# Editing a minibinder against a Streptomyces SsgA family regulator

The site on this SsgA family sporulation and cell division regulator from Streptomyces posed a mixed chemical problem. Leucine and phenylalanine side chains lay among aspartates and exposed backbone groups, so a binder had to cover nonpolar surface while still providing partners for the polar atoms around it.

Target sequence: MKSCVDHMLDMELVSPLGVRVVVPTQLLYRTQDPLAVELLFHNSVHGLTPWIFARDLLTEGTRTPSGSGDVRIWPTGSRPTSLLHLLLSSPHGSAHLTAPLPAVERWLCRTYRLVPPGSESDALDLDTDLGRFLDGGR

Starting binder, 83 residues: MEDIKKFAKKMFRIARYYKHMGGNYTLLIGDVTVDIEFKDDEIHLIFTRDDKIVAELIFDEDGNFKALYYEDGEVIVEYRFKA

The two are predicted to dock like this:
Amino acid sequence: MKSCVDHMLDMELVSPLGVRVVVPTQLLYRTQDPLAVELLFHNSVHGLTPWIFARDLLTEGTRTPSGSGDVRIWPTGSRPTSLLHLLLSSPHGSAHLTAPLPAVERWLCRTYRLVPPGSESDALDLDTDLGRFLDGGR
Amino acid sequence: MEDIKKFAKKMFRIARYYKHMGGNYTLLIGDVTVDIEFKDDEIHLIFTRDDKIVAELIFDEDGNFKALYYEDGEVIVEYRFKA
Repeated sequence: MKSCVDHMLDMELVSPLGVRVVVPTQLLYRTQDPLAVELLFHNSVHGLTPWIFARDLLTEGTRTPSGSGDVRIWPTGSRPTSLLHLLLSSPHGSAHLTAPLPAVERWLCRTYRLVPPGSESDALDLDTDLGRFLDGGR
Repeated sequence: MEDIKKFAKKMFRIARYYKHMGGNYTLLIGDVTVDIEFKDDEIHLIFTRDDKIVAELIFDEDGNFKALYYEDGEVIVEYRFKA
């Protein structure tokens, strides 16, 4: 059945001038879209800004610099004060945010308990749909 | 035909989650390996069973796509769809 794992945490916007801006952020995972994670950034001027990308990209980014193009993710420091960095780019500019790495890892762990690695296709019923697709060539 | 279109739409959505991974990506669905490749402005999904290509989906930027079916390394059927 459909389930959701979400968590609210504060991220910080990294500024060239050293100004620290707190950005409340919702981390959202839904079993109906089990390969993706959604980050909802709460901007007081522009409201909610969603970013959606592969769960595996976020997970890889907690361990080593990952991604290219519009989404780049990397860790710094060591526990318990380690940070996860996100560099998000759009045609209108880029934003560099940091989050507490342990909190993101704990949330990811919850998502993997709900839908384990390698079982995402089962949650999407992809086996059946793939079978029908492959039969289309006969 | 509707089964092909339904599956292709689902796979197109899934493939786009991986465009930021910095390379190609591989999914396993049952005994079929799906390789997701980003080439120029196209997304290619290559379906392999028992180390042999059985099908391919090729999407353009707008979601129009081709479905190619393989036998013995050669395309035997091709379907084309508009988004």

The binder's first helix ran from the target's helical segment around L130 and F133 to its strand and loop residues near A54 and V71. The binder's sheet also enclosed target F133.

A script chose the edits, and each variant was compared with the parent, the best design up to that point. All structures and binding effects are model predictions, and experiments might show otherwise.

## H20P/M21A

H20P/M21A was predicted to be beneficial and became the parent. Binder H20 had lain against target D70 and V71, with a backbone hydrogen bond to S68. P20 instead touched target F53 and V71 and formed backbone bonds with D70 and V71. Binder A21 kept methionine's contact with target L57, lost that with D56, and bonded through its backbone to S68 and G69. The compact pair may have let the end of the helix settle against the target's loop, though neither edit was tested alone.

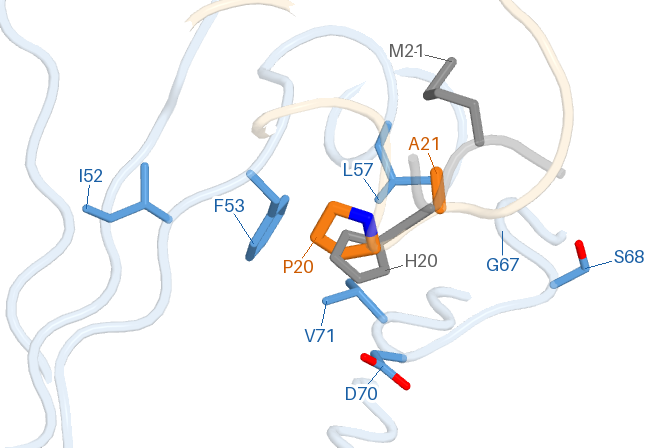
H20P/M21A near target F53, L57, S68, D70 and V71, with old side chains gray, new ones orange and target residues blue. Each close-up shows one of several predicted models, with close polar atoms joined by dashes; the text follows the consensus of the predictions, so the two can differ.

## D3F/V77R

The calculation rated D3F/V77R neutral, and the parent was retained. Binder F3 extended the aspartate's contact with target R132 to D129 and F133, while binder R77 hydrogen-bonded to the backbone of target G137, which valine had only grazed. These gains may have been offset, since binder K6 lost its salt bridge to target D129 and binder Y79 its bond to target G136.

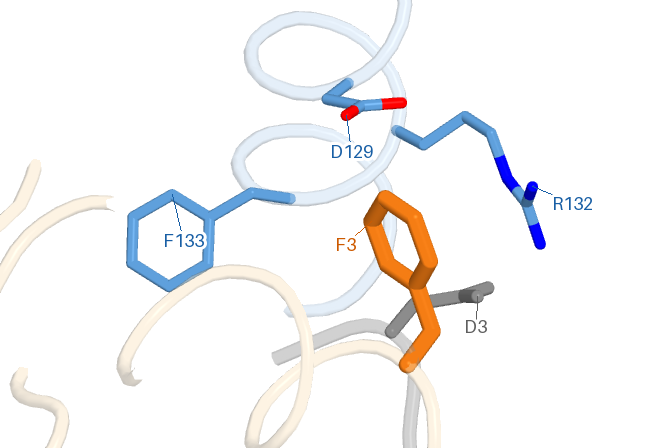
D3F beside target D129, R132 and F133.

## A21T/Y69L

Predicted affinity fell with A21T/Y69L. Binder T21 reproduced alanine's contacts with target L57, S68 and G69. At binder position 69, however, tyrosine had hydrogen-bonded to the backbone of target F133 and covered F133, L134, G136 and G137, whereas leucine reached only F133 and G136. Losing the hydroxyl and broad ring was the more visible cost, although threonine could also have contributed.

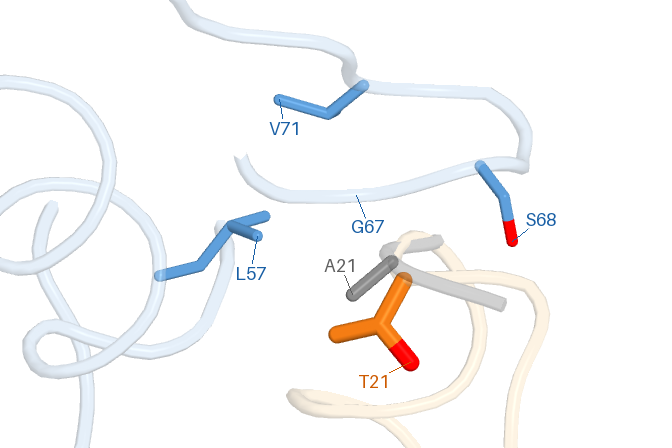
A21T among target L57, G67, S68 and V71.

## I14F/Y79R

I14F/Y79R scored below the parent. Binder F14 met the same target residues as isoleucine had, L35, L124 and L126, and binder R79 preserved tyrosine's hydrogen bond to the backbone of target G136. The contacts did not explain the decline.

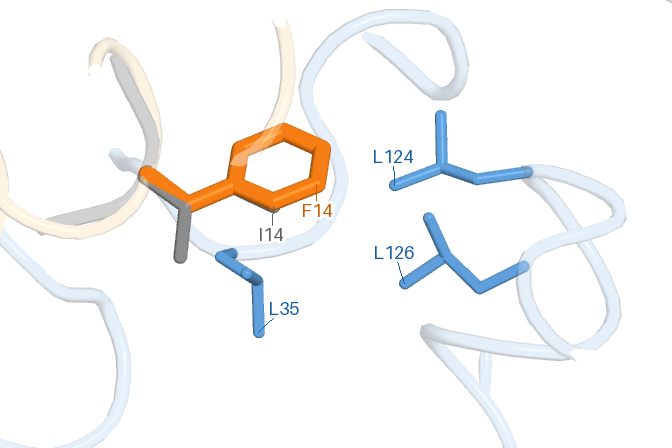
I14F against target L35, L124 and L126.

## P20K/Y69Q

P20K/Y69Q was strongly disfavored by the calculation. Binder K20 kept the backbone bonds to target D70 and V71 but traded proline's contact with F53 for one with W51. Binder Q69 still bonded to the backbone of target F133, yet lost all of tyrosine's packing. Binder F47 also left target F133, and binder Y79 lost its bond to G136. A polar group without the ring seemed a poor replacement, though the two edits could not be separated.

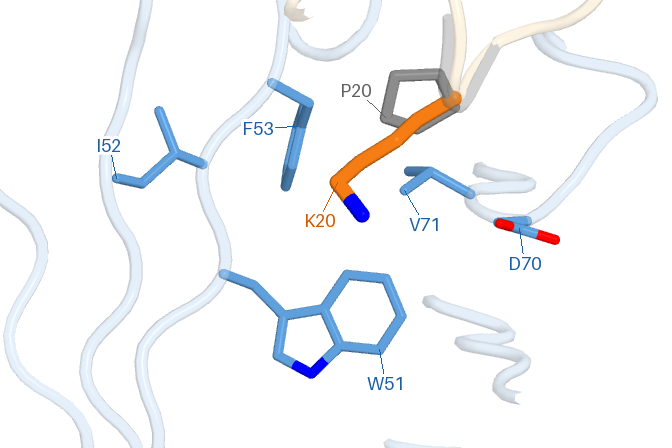
P20K near target W51, F53, D70 and V71.

## R13K/F38Y

Predicted affinity rose with R13K/F38Y, and both edits were carried forward. Binder K13 maintained the salt bridge that arginine had made with target D33, and binder position 38 had no persistent target contact with either ring. Elsewhere, binder I14 lost contact with target L124, and binder Y17 with target F53. Nothing in these changes accounted for the gain.

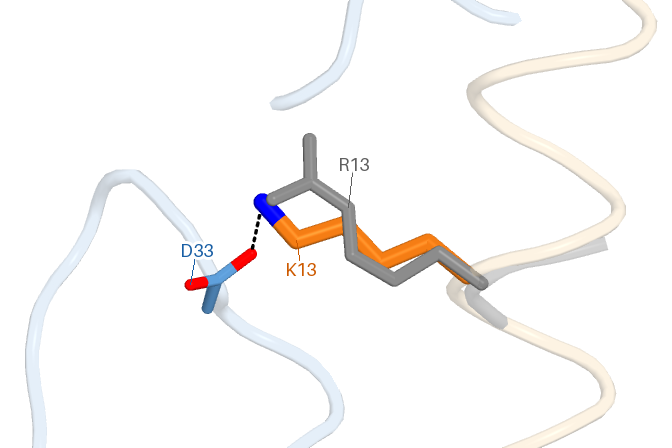
R13K next to target D33.

## Y18K/P20F

Y18K/P20F was predicted to be highly deleterious. Binder Y18 had rested on target A54 and hydrogen-bonded to D56, while lysine offered just a salt bridge to D56. Binder F20 touched target F53 but lost proline's hold on D70 and V71. Backbone bonds from binder Y17 to target A54 and from binder A21 to target S68 also disappeared. The new charge pair apparently could not compensate for this looser seating of the helix.

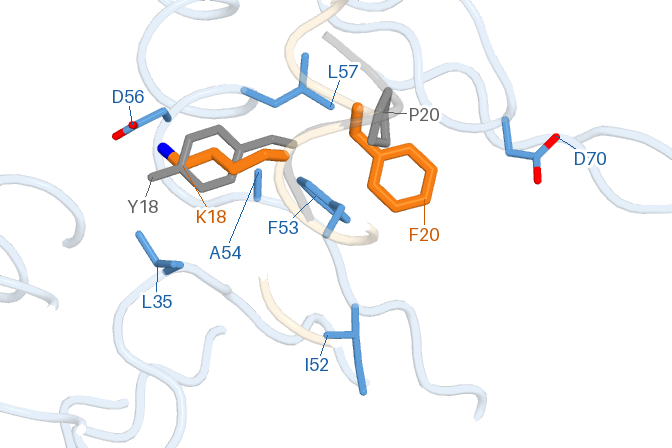
P20F and Y18K near target F53, A54, D56 and D70, with the old binder superposed on the new pose.

## A21F/L57A

With A21F/L57A, predicted affinity decreased sharply. Binder F21 reached well beyond alanine, adding target F53, G67, V71 and I73, but binder P20 lost its own contact with F53. Shortening binder L57 to alanine removed its contact with target F133, and binder Y69 no longer bonded to that residue's backbone. Added packing at one end of the site may have been outweighed by a weaker enclosure of F133 at the other.

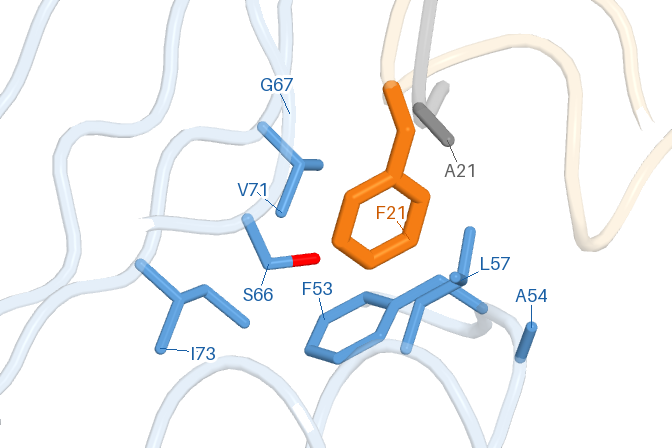
A21F among target F53, L57, G67, V71 and I73.

## P20R/A21P

P20R/A21P scored far below the parent. Binder R20 only brushed target L57 and S68, giving up proline's contacts with F53, D70 and V71. Binder P21 touched target G69, but alanine's backbone bonds and its contact with target L57 were gone. Proline has no amide hydrogen to donate, so moving it along by one position plausibly disrupted the pairing with the target's loop.

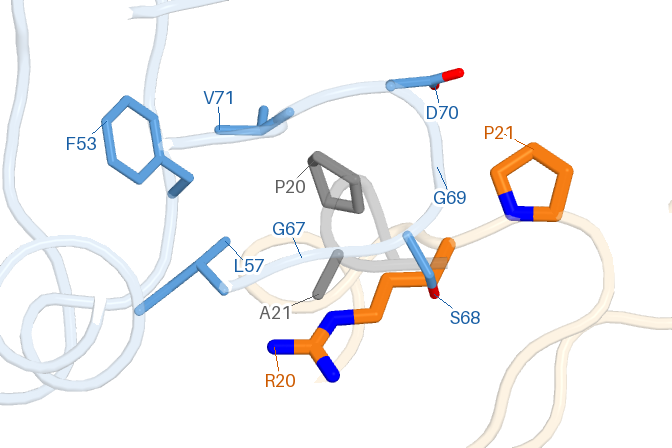
P20R/A21P beside target L57, S68, G69, D70 and V71.

## P20Y/Y69Q

The calculation heavily disfavored P20Y/Y69Q. Binder Y20 retained the backbone bonds to target D70 and V71 but lost proline's contact with F53. Binder Q69 again kept its hydrogen bond to target F133 without tyrosine's packing, and binder F47 and Y79 again lost their contacts with target F133 and G136, respectively. The repeated pattern implicated Y69Q, although both variants carrying it had also removed P20.

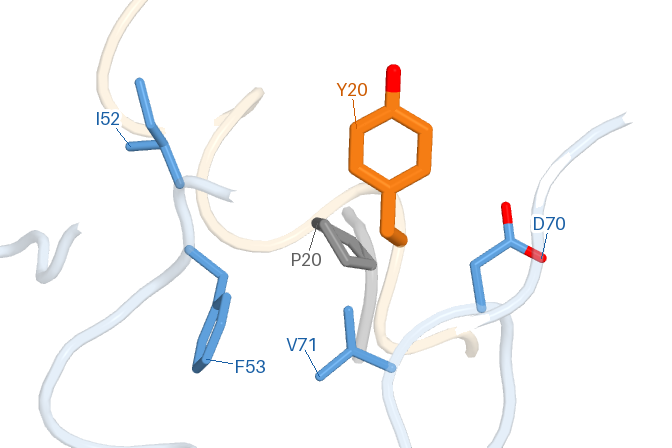
P20Y near target I52, F53, D70 and V71.

## Y18D/Y79F

Predicted affinity fell steeply for Y18D/Y79F. Binder D18 exchanged tyrosine's bond to target D56 for bonds to the backbone of A54, D70 and V71, placing its negative charge close to that of D70. Binder F79, lacking a hydroxyl, lost the bond to target G136. Binder K10 and I14 also parted from target L126. Charge repulsion, a shifted helix and the missing hydroxyl were all possible causes.

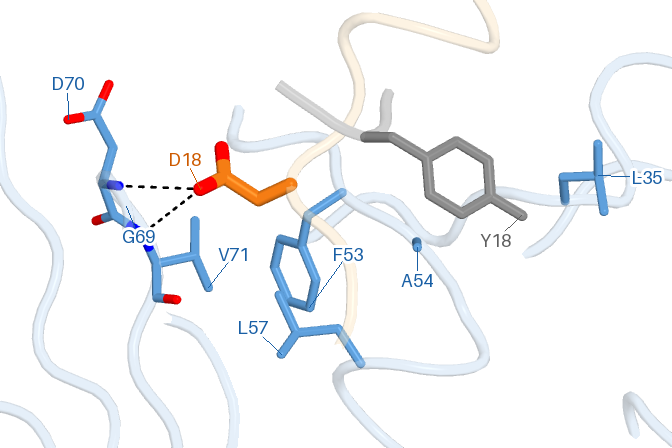
Y18D among target A54, G69, D70 and V71.

## G22T/V77H

A large decrease in predicted affinity followed G22T/V77H. Binder G22 had bonded to target S68 through its backbone, whereas threonine used its side chain. Binder H77 gained a bond to the backbone of target G137, but binder Y79 lost its bond to G136 and binder P20 left target F53. Glycine tolerates backbone angles that strain a branched residue, which may have mattered in this loop just past the helix.

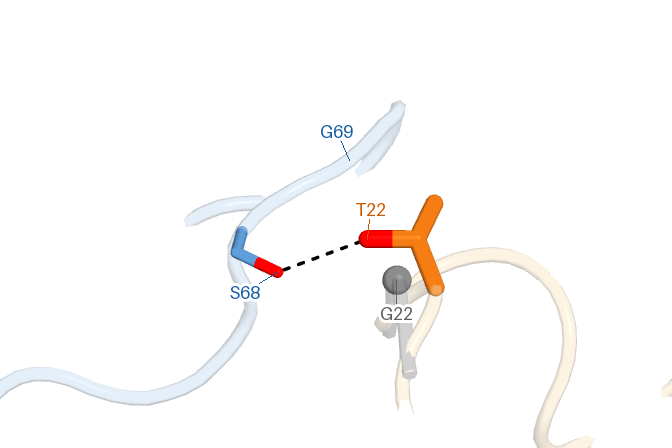
G22T beside target S68 and G69.

## D3F/Y25Q

D3F/Y25Q scored above the parent and replaced it. Binder F3 again reached target D129 and F133 in addition to R132, and binder K6 again lost its salt bridge to D129. Binder position 25 had no lasting target contact in either the parent or the variant. An aromatic ring near F133 made chemical sense, as did removing an acid near D129. However, D3F had been neutral alongside V77R on an earlier parent, so the gain could not be assigned to it alone.

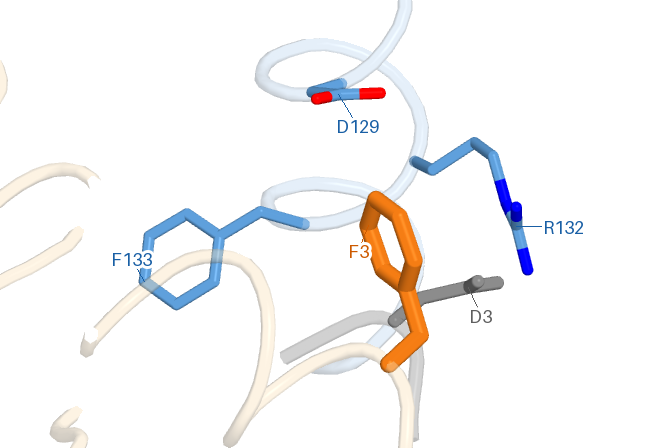
D3F against target D129, R132 and F133.

## K13R/A21Q

K13R/A21Q was predicted to be deleterious. Restoring arginine at binder position 13 preserved the salt bridge to target D33, and binder Q21 matched alanine's contacts with target L57, S68 and G69. Binder Y18 lost its hydrogen bond to target D56, a possible cause that could not be traced to either edit.

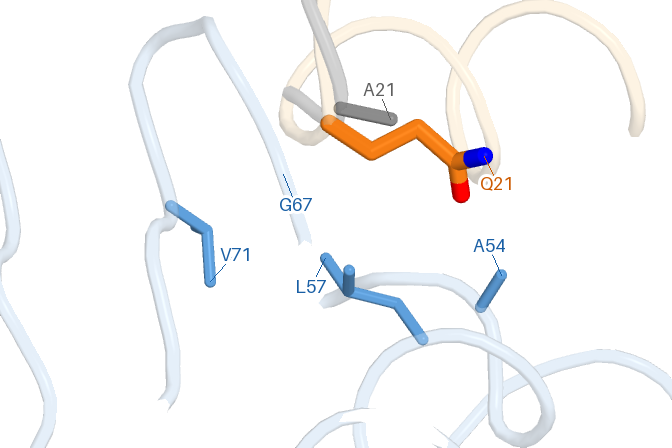
A21Q near target A54, L57, G67 and V71.

## L28E/V77R

Predicted affinity was essentially unchanged by L28E/V77R, so the parent stayed. Neither leucine nor glutamate at binder position 28 consistently met the target. Binder R77 once more added a hydrogen bond to the backbone of target G137. That bond had now appeared repeatedly without a net benefit, perhaps because water competes well for a chain end.

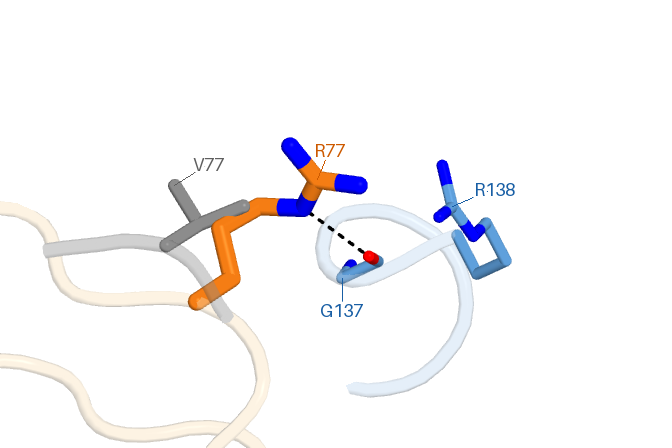
V77R next to target G137 and R138.

## F7W/I14E

F7W/I14E scored far below the parent, and no reliable bound arrangement was obtained. In the parent, binder F7 had lain against target D129, L130 and F133, and binder I14 against target L35 and L126. Tryptophan may have crowded the first patch, and glutamate would have brought a charge between leucines, but the new contacts could not be assessed.

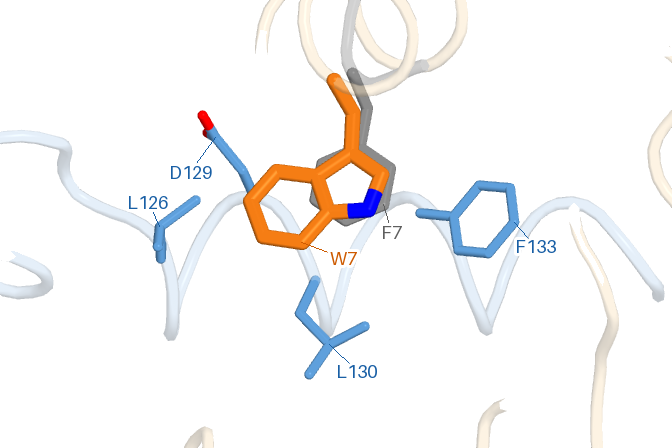
F7W near target L126, D129, L130 and F133, with the variant superposed on the earlier design's pose.

## F7N/A67L

For F7N/A67L, predicted affinity decreased substantially. Binder N7 still touched target D129 and F133 but lost phenylalanine's contact with L130. Binder L67 met target F133 more fully than alanine had, while binder A55 lost contact with it and binder I14 left target L126. A small polar amide was probably a poor match for this nonpolar patch, although the larger leucine may also have disturbed the fit.

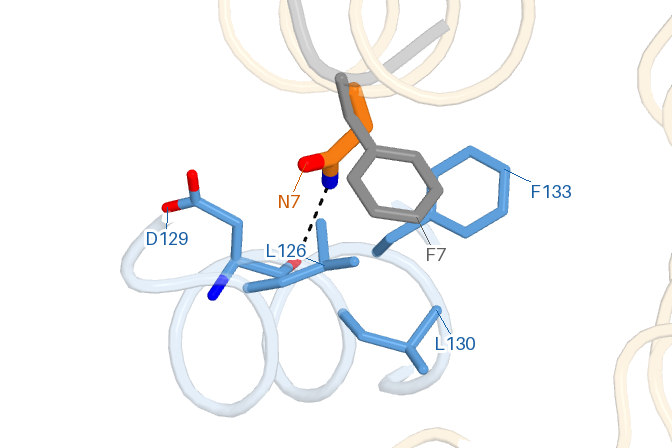
F7N beside target L126, D129, L130 and F133.

## I4E/A21K

I4E/A21K was disfavored by the calculation. Binder K21 kept alanine's backbone pairing with target S68 and G69 and added salt bridges to D56 and E60. Binder E4 remained against target F133, putting a carboxylate where isoleucine had been, and binder F47 and A55 both lost contact with that ring. The salt bridges may not have repaid the poorer nonpolar cover.

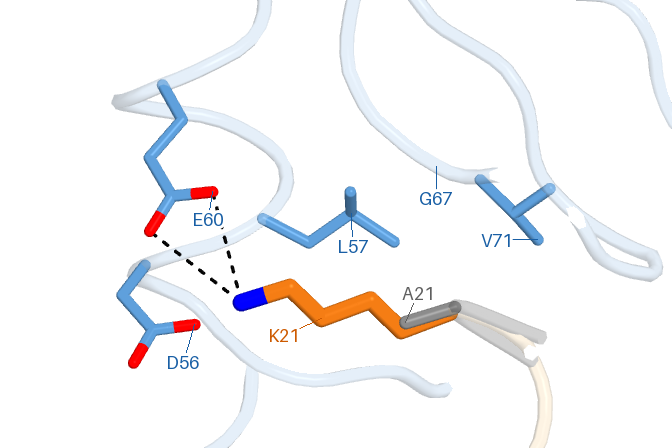
A21K near target D56, L57, E60 and V71.

## What the predictions favored

The best design combined H20P/M21A, R13K/F38Y and D3F/Y25Q. It had a confidently modelled interface and scored far above the start.

Final binder: MEFIKKFAKKMFKIARYYKPAGGNQTLLIGDVTVDIEYKDDEIHLIFTRDDKIVAELIFDEDGNFKALYYEDGEVIVEYRFKA

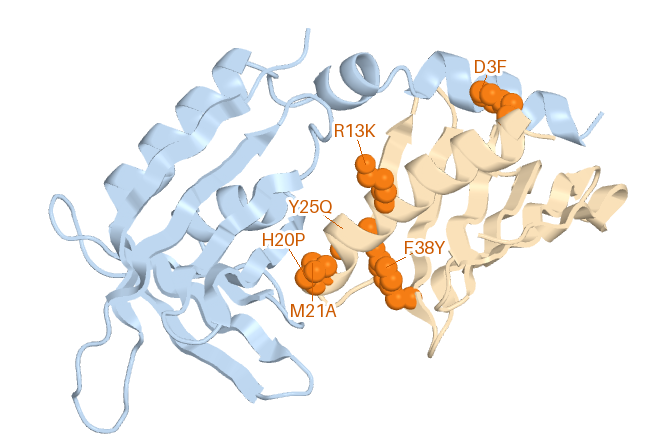
The final complex, with the target pale blue, the binder pale orange and side chains that differ from the start as orange spheres.

The predictions favored a nonpolar enclosure of target L130 and F133, built from binder F3, I4, F7, I29, V32, F47, A55 and L57, with I14 covering target L35 and L126. Binder Y69 supplied both a broad ring and a bond to the target backbone, and Y79 bonded to target G136. Along the helix, binder K10 and K13 paired with target D129 and D33, while the tyrosines at 17 and 18 combined packing with hydrogen bonds to target D33 and D56.

At the end of the helix, the calculation preferred compact binder residues, P20, A21 and G22, whose backbone bonded to target S68 through V71. Because edits came in pairs, these preferences remained inferences. The patterns to avoid were larger residues at binder positions 20 to 22, polar or charged replacements at 4, 7 and 14, and loss of the tyrosines at 18, 69 or 79, even when new salt bridges or hydrogen bonds came in exchange.